# Designing a nanobody against a Lacal_2735 family protein

The target is a Lacal_2735 family protein from Nonlabens.

Target sequence, possibly a single domain: MDSGKEIERVKKQIEIKEKHYTQLISKAFKVAPKDRKWSERLCSIAKELKNEIQQLRIKMEQYQEV

Starting nanobody, numbered sequentially along the chain: QVQLVESGGGLVQAGGSLRLSCAASGYSLNNKPVGWFRQAPGKEREGVAAMDDDGSLLLYADSVKGRFTISRDKGKNTVYLQMDSLKPEDTATYYCAAVLIDSGGNARWQWGQGTQVTVSS

In silico complex, binder last:
């Protein structure tokens, strides 16, 4: 498998997920005073997404090192 | 028992500055999303400023951008709101809040009791 193509694919995945994370956190903050349960749900989803982004960054580093 | 305690509120003239503090007990604010909210009499509580868990994302209400700054001191387990160029419309009770995420991934907002800020003309 071509590591250069996989690195670019993972980089695009990270960029998309980071944009989504920002949207989730922003929405969670905006709605917190009006709908606490919905805000809490958005925060939970955002945390899961941040964990996914961290795993993708680890994967990308592994391709670049060896 | 988890508690958030705000301080630093008071009476200030328009154009002045205040620094609000939020001290946490019973858990660490490090690596937690935190925010400041406010509620004026007769109005709904609104978000003022927030910081995500590692501080890479800062959010501000449009009405306070350029005037207010959220920050944290990891060593003191404390979150701050620096409020500059205060206006009478900033008069409100200000609440600190943090997001706790349990081992199952469920988030919960933890709120403080509030501190009063009054800005006179």
């Amino acid at each position: 498998m071509d590591s250069g193509k996989e690195i670019e694919r993972v980089k695009k995945q990270i960029e998309i997920k980071e944009k989504h994370y920002t949207q989730l956190i922003s929405k969670a903050f905006k709605v917190a005073p009006k709908d606490r349960k919905w805000s809490e749900r958005l925060c939970s989803i955002a945390k899961e997404l941040k964990n996914e982004i961290q795993q993708l960054r680890i994967k990308m580093e592994q391709y670049q090192e060896v | 028992q988890v508690q958030l305690v705000e301080s630093g509120g008071g009476l200030v003239q328009a154009g002045g500055s205040l620094r609000l503090s939020c001290a946490a007990s019973g858990y660490s604010l490090n690596n937690k999303p935190v925010g400041w909210f406010r509620q004026a009499p007769g109005k709904e509580r609104e978000g003022v400023a927030a910081m995500d868990d590692d501080g890479s994302l800062l959010l501000y209400a449009d009405s306070v951008k350029g005037r207010f700054t959220i920050s944290r001191d990891k060593g003191k387990n404390t979150v701050y709101l620096q409020m500059d160029s205060l206006k009478p419309e900033d008069t409100a009770t200000y609440y600190c809040a943090a997001v706790l995420i349990d081992s199952g991934g469920n988030a919960r907002w933890q709120w403080g009791q509030g501190t009063q800020v009054t800005v006179s003309s």

Every structure and binding outcome here comes from computational prediction, not from measurement.

1. Do A to I at position 50, L to R at position 57 and N to I at position 106 push the nanobody's predicted affinity up or down? Down, by a lot. In CDR2, R57 reaches the target's E18, Y21 and T22, but gives up the leucine's nonpolar contact with target I25. I50 still meets target F29, while the binder's L59 loses it, and position 106 stays peripheral. Trading buried nonpolar surface for polar contacts may be the cost, though the three effects can't be separated. The starting design remains the baseline.

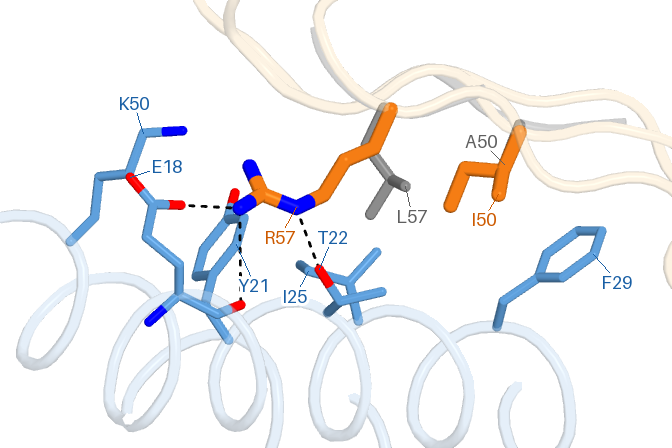
L to R at position 57 and A to I at position 50 near target E18, T22, I25 and F29, with old side chains gray, new ones orange and target residues blue. These views use one predicted model apiece and draw its polar contacts as dashes; a bond that most other predictions lack is treated as absent in the text.

2. Is a mutant with A to G at position 50, L to H at position 59 and A to I at position 107 a stronger binder? No, it's predicted to be far weaker. G50 only grazes target F29, and H59 exchanges packing against target I25, S26 and F29 for a hydrogen bond to S26. In CDR3, I107 loses the backbone hydrogen bond to target S44. Uncovering the hydrophobic F29 is a plausible cause, and the baseline stands.

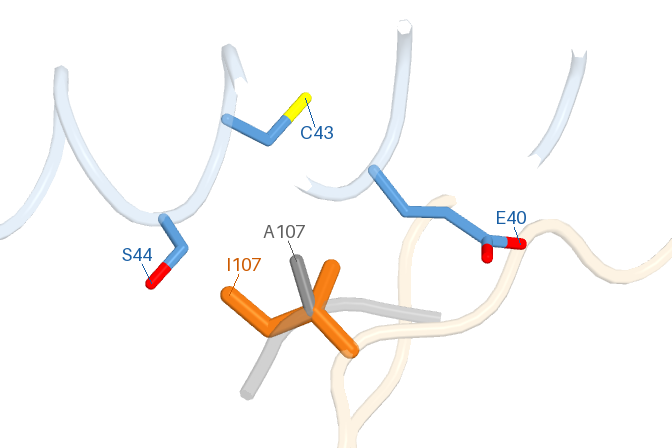
A to I at position 107, beside target E40, C43 and S44.

3. How would you classify D to E at position 52: enhancing, neutral or detrimental? Neutral, by prediction. The longer acid keeps the hydrogen bond to target Y21 and the salt bridge to target K50, and also leans on Y21. Nearby gains and losses seem to cancel, so the baseline keeps D52.

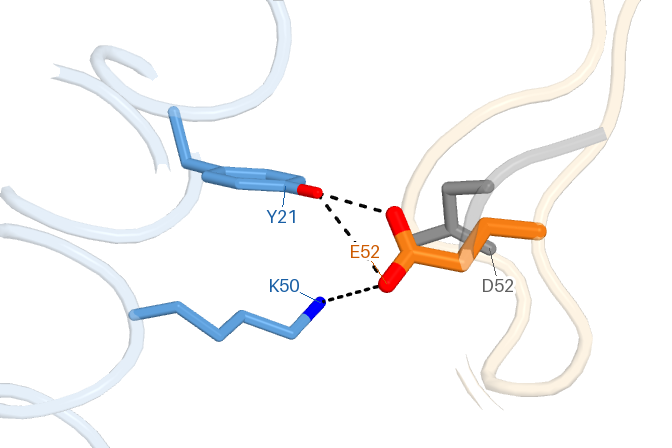
D to E at position 52, with target Y21 and K50.

4. Which way does affinity move with D to L at position 54, I to P at position 101 and N to D at position 106? Sharply down, the prediction says. In the baseline, D54 pairs with target K50 and I101 rests on target K47. Leucine cannot form that salt bridge, and proline may distort CDR3, but the mutant has no reliable bound structure in which to check either idea. All three substitutions are dropped.

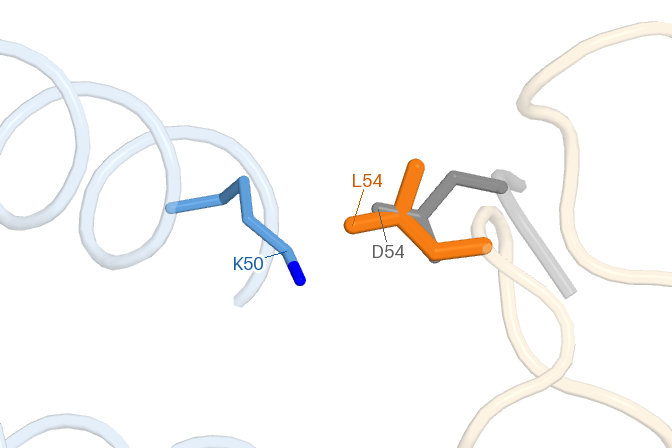
D to L at position 54, with target K50.

5. Does the nanobody bind more tightly with A to F at position 50, G to T at position 105 and A to K at position 107? No, it's modelled as weaker. F50 adds target I25 to its contact with F29, but positions 105 and 107 both lose their backbone hydrogen bonds to target S44. K107 now lies against target K47, a like charge, and the binder's I101 no longer does. The disturbance in CDR3 may outweigh the extra packing, and nothing carries forward.

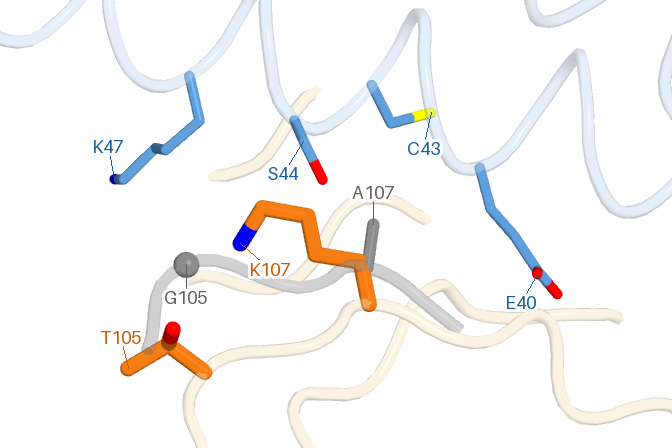
A to K at position 107 and G to T at position 105, near target E40, C43, S44 and K47.

6. Are D to S at position 53 and W to L at position 109 together enhancing, neutral or detrimental? Strongly detrimental to predicted binding. The baseline's D53 forms salt bridges with target K47 and K50, while W109 packs against target A32 and E40 and hydrogen bonds to S39. The mutant can't be placed on the target with confidence, so its contacts offer no way to divide the blame. The baseline is unchanged.

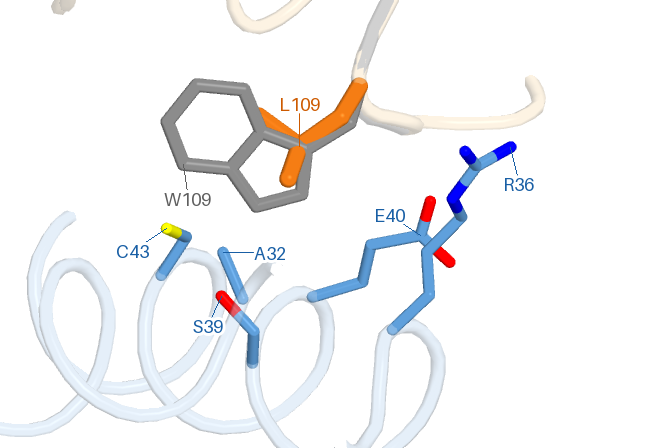
W to L at position 109, with the mutant laid onto the earlier design's pose near target A32, R36, S39 and E40.

7. Would you expect A to Y at position 107 to raise or lower affinity? Neither, it seems from the prediction. Tyrosine touches target E40, C43 and S44 as alanine does, but without the backbone hydrogen bond to S44. There is apparently room for a large side chain here, and losing that bond need not be costly. A107 stays.

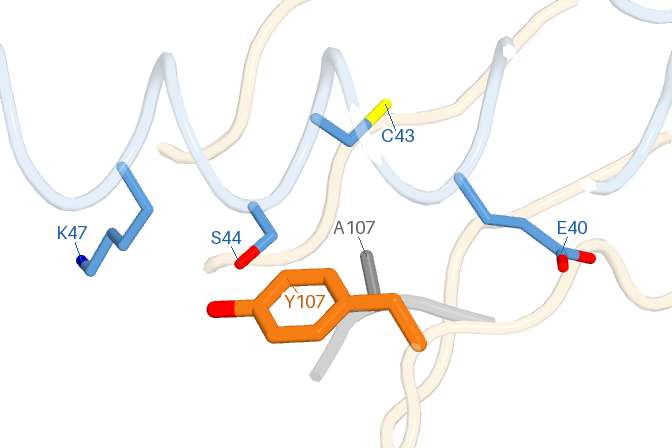
A to Y at position 107, alongside target E40, C43, S44 and K47.

8. Is the mutant with D to F at position 53 a stronger binder? Yes, it's predicted to be stronger. The salt bridges to target K47 and K50 give way to a ring that packs against both lysines and target Y21 and A46. Lysine has a long hydrocarbon stem below its charge, and covering those stems and their neighbours appears to be worth more than exposed charge pairs. This mutant becomes the baseline.

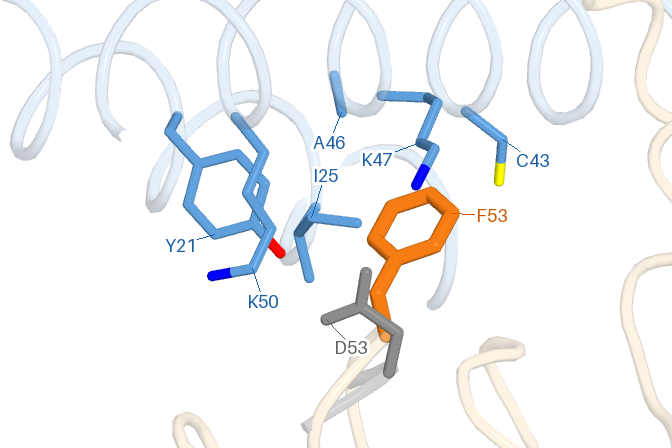
D to F at position 53, among target Y21, A46, K47 and K50.

9. What is the effect of F to L at position 53, D to G at position 54 and S to D at position 56: enhancing, neutral or detrimental? Detrimental, with a large predicted loss. L53 keeps target Y21 and K47 but no longer reaches A46 or K50. G54 loses the salt bridge to target K50, and D56 is too loosely in touch to replace it. A poorer hold around that lysine probably contributes, and the mutant is set aside.

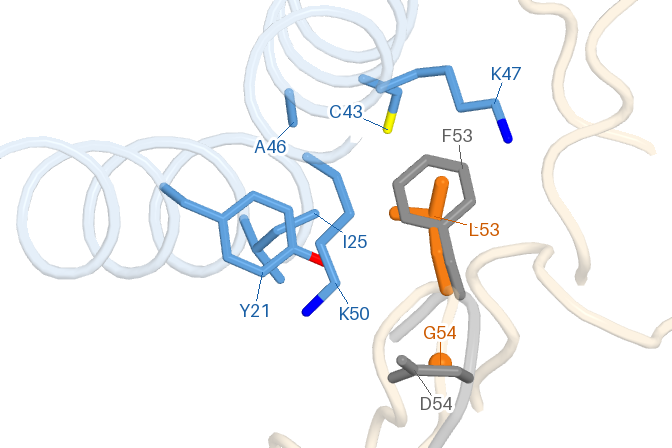
F to L at position 53 and D to G at position 54, near target Y21, A46, K47 and K50.

10. Do S to W at position 56 and W to L at position 109 send affinity up or down? Up, as modelled. Where serine only brushes target K50, W56 lays a broad ring against target E18 and Y21. L109 loses the tryptophan's contact with target F29 and its hydrogen bond to S39, but retains target A32, R36 and E40, including the backbone hydrogen bond to E40. Neither substitution is tested alone, but leucine at 109, also present in mutant 6, is clearly acceptable in this setting. Both join the baseline.

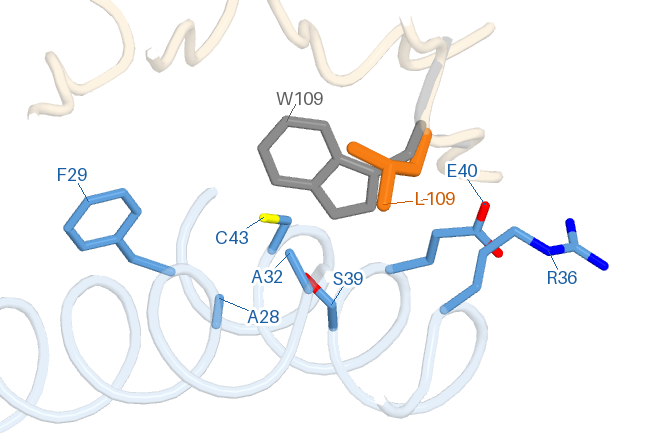
W to L at position 109, with target F29, A32, R36, S39 and E40.

11. Is binding stronger with F to Y at position 53, I to H at position 101 and L to F at position 109? No, it's expected to be weaker. Y53 hydrogen bonds to the backbone of target C43 but leaves target Y21 and A46, while H101 stays on target K47. F109 spreads onto target S39 and C43, and the binder's W111 loses target A32 and P33. The new contacts may come at the expense of better ones, so the baseline holds.

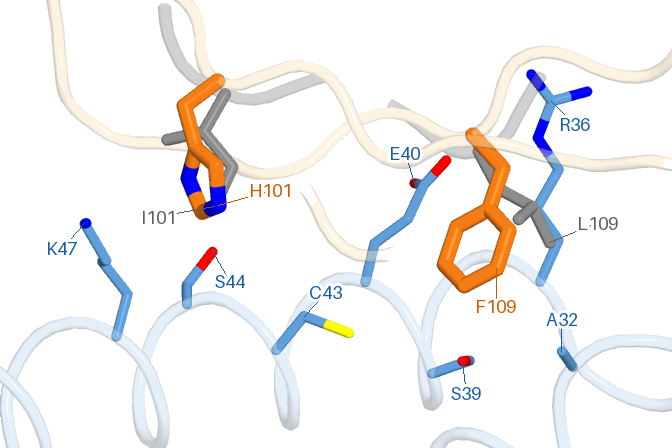
L to F at position 109 and I to H at position 101, near target A32, S39, E40, C43 and K47.

12. Would you call L to Y at position 57 enhancing, neutral or detrimental? Neutral in computed affinity. Tyrosine covers target T22 and I25 just as leucine does, and a little extra packing by its neighbours makes no clear difference. Either side chain seems to serve, and L57 is retained.

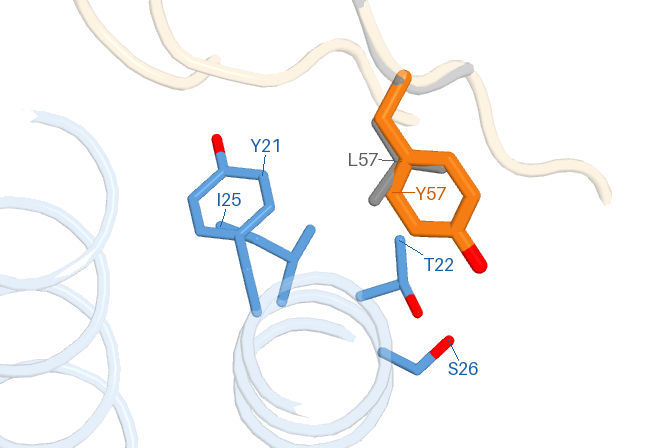
L to Y at position 57, beside target Y21, T22, I25 and S26.

13. Does affinity rise or fall with A to V at position 107 and R to D at position 108? It's predicted to fall. Position 108 goes from a positive residue at the fringe of target E40 to a negative one close to it, which suggests repulsion. V107 adds packing against target S44, but the binder's G105 loses its backbone hydrogen bond there. Either change could matter, and neither is kept.

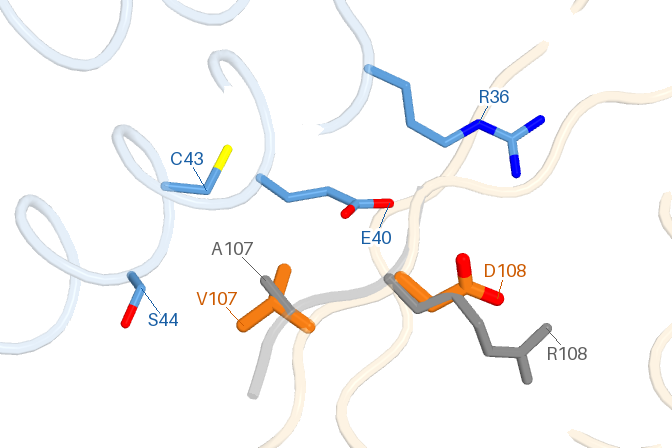
A to V at position 107 and R to D at position 108, near target R36, E40, C43 and S44.

14. Do L to I at position 29, V to F at position 99 and I to F at position 101 make a stronger binder? Yes, stronger by prediction. V99 touches only target C43, whereas F99 also reaches target A28, F29, S39 and E40. F101 keeps the contact with target K47, and binder position 29 has no steady contact before or after. Filling space at 99 is the likeliest explanation, although it isn't isolated and some contacts elsewhere are lost, including the G105 bond to target S44. All three enter the baseline.

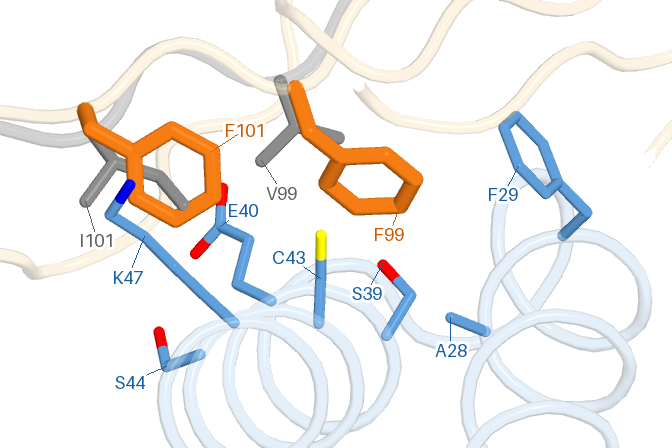
V to F at position 99 and I to F at position 101, with target A28, F29, S39, E40, C43 and K47.

15. Enhancing, neutral or detrimental: where do V to L at position 34, G to F at position 35 and W to K at position 56 belong? Detrimental, according to the prediction. In CDR1, F35 gains packing against target A28, F29 and A32, while L34 makes no lasting contact. K56 gives up the tryptophan's hold on target E18 and Y21, and the binder's D52 loses its salt bridge to target K50. Those CDR2 losses may outweigh the new ring, and the baseline stays.

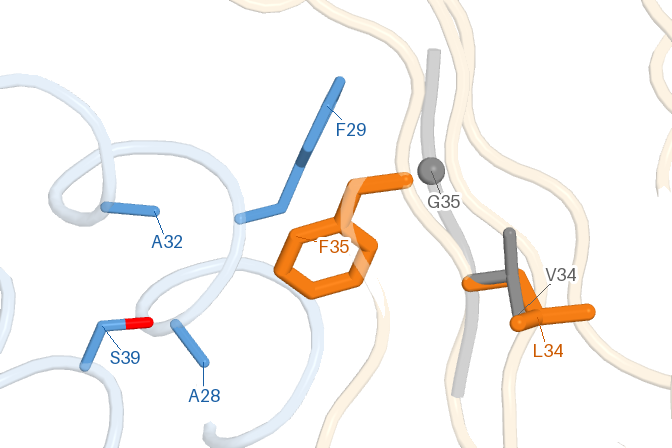
G to F at position 35 and V to L at position 34, near target A28, F29, A32 and S39.

16. Does F to V at position 53 push affinity up or down? Down, as computed. Phenylalanine packs against target Y21 and K47, but valine only skims target Y21 and K50, and the binder's W56 slips off target E18. Being hydrophobic is apparently not enough here without the reach. F53 remains.

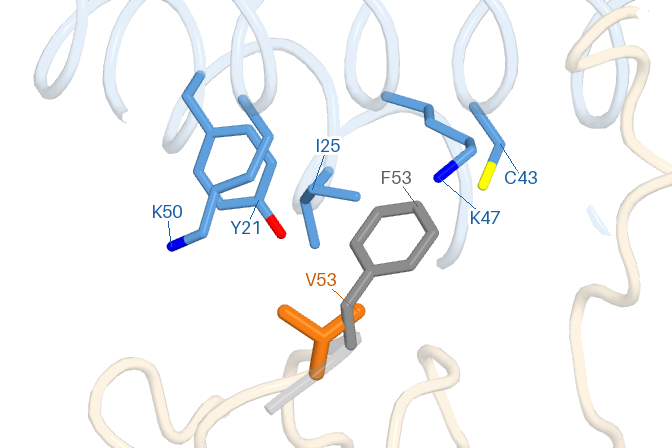
F to V at position 53, among target Y21, I25, C43, K47 and K50.

The best design overall is mutant 14, predicted to bind far better than the start, with a confidently modelled interface. It carries L to I at position 29, D to F at position 53, S to W at position 56, V to F at position 99, I to F at position 101 and W to L at position 109.

Final sequence: QVQLVESGGGLVQAGGSLRLSCAASGYSINNKPVGWFRQAPGKEREGVAAMDFDGWLLLYADSVKGRFTISRDKGKNTVYLQMDSLKPEDTATYYCAAFLFDSGGNARLQWGQGTQVTVSS

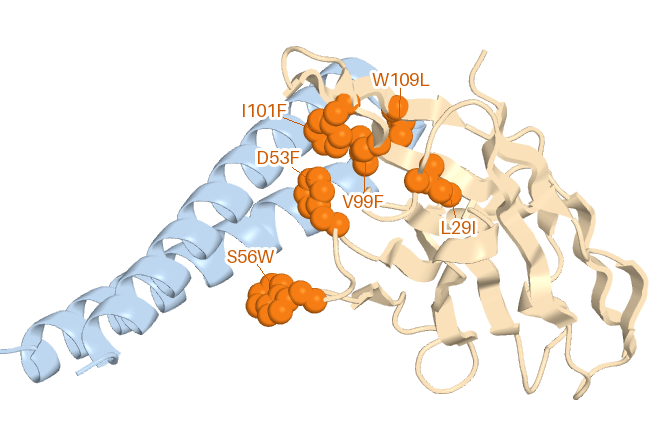
The whole final complex, with the target pale blue, the binder pale orange and the side chains that differ from the start as orange spheres.

The predictions favor broad nonpolar coverage of this helical target, supported by a few polar contacts. In CDR2, the clearest preference is phenylalanine at 53, against target Y21 and K47, where it beats both aspartate and valine. Around it, the favored design has tryptophan at 56 over target E18 and Y21, and acids at 52 and 54 for target K50. Leucine or tyrosine at 57 covers target T22 and I25.

In CDR3, the predictions favor phenylalanines at 99 and 101 and accept leucine at 109, though each arrives with other substitutions. The backbones of 107 and 109 hydrogen bond to target S44 and E40, respectively. The binder's P33, F37, A50 and F99 surround target F29, while framework residues F37 and W111 cover target A32 and P33.

The predictions argue against shrinking F53 to valine. Less certainly, because the evidence comes from combined substitutions, they also disfavor uncovering target I25 or F29, removing the acid at 54, putting lysine in place of W56 and setting a negative charge beside target E40.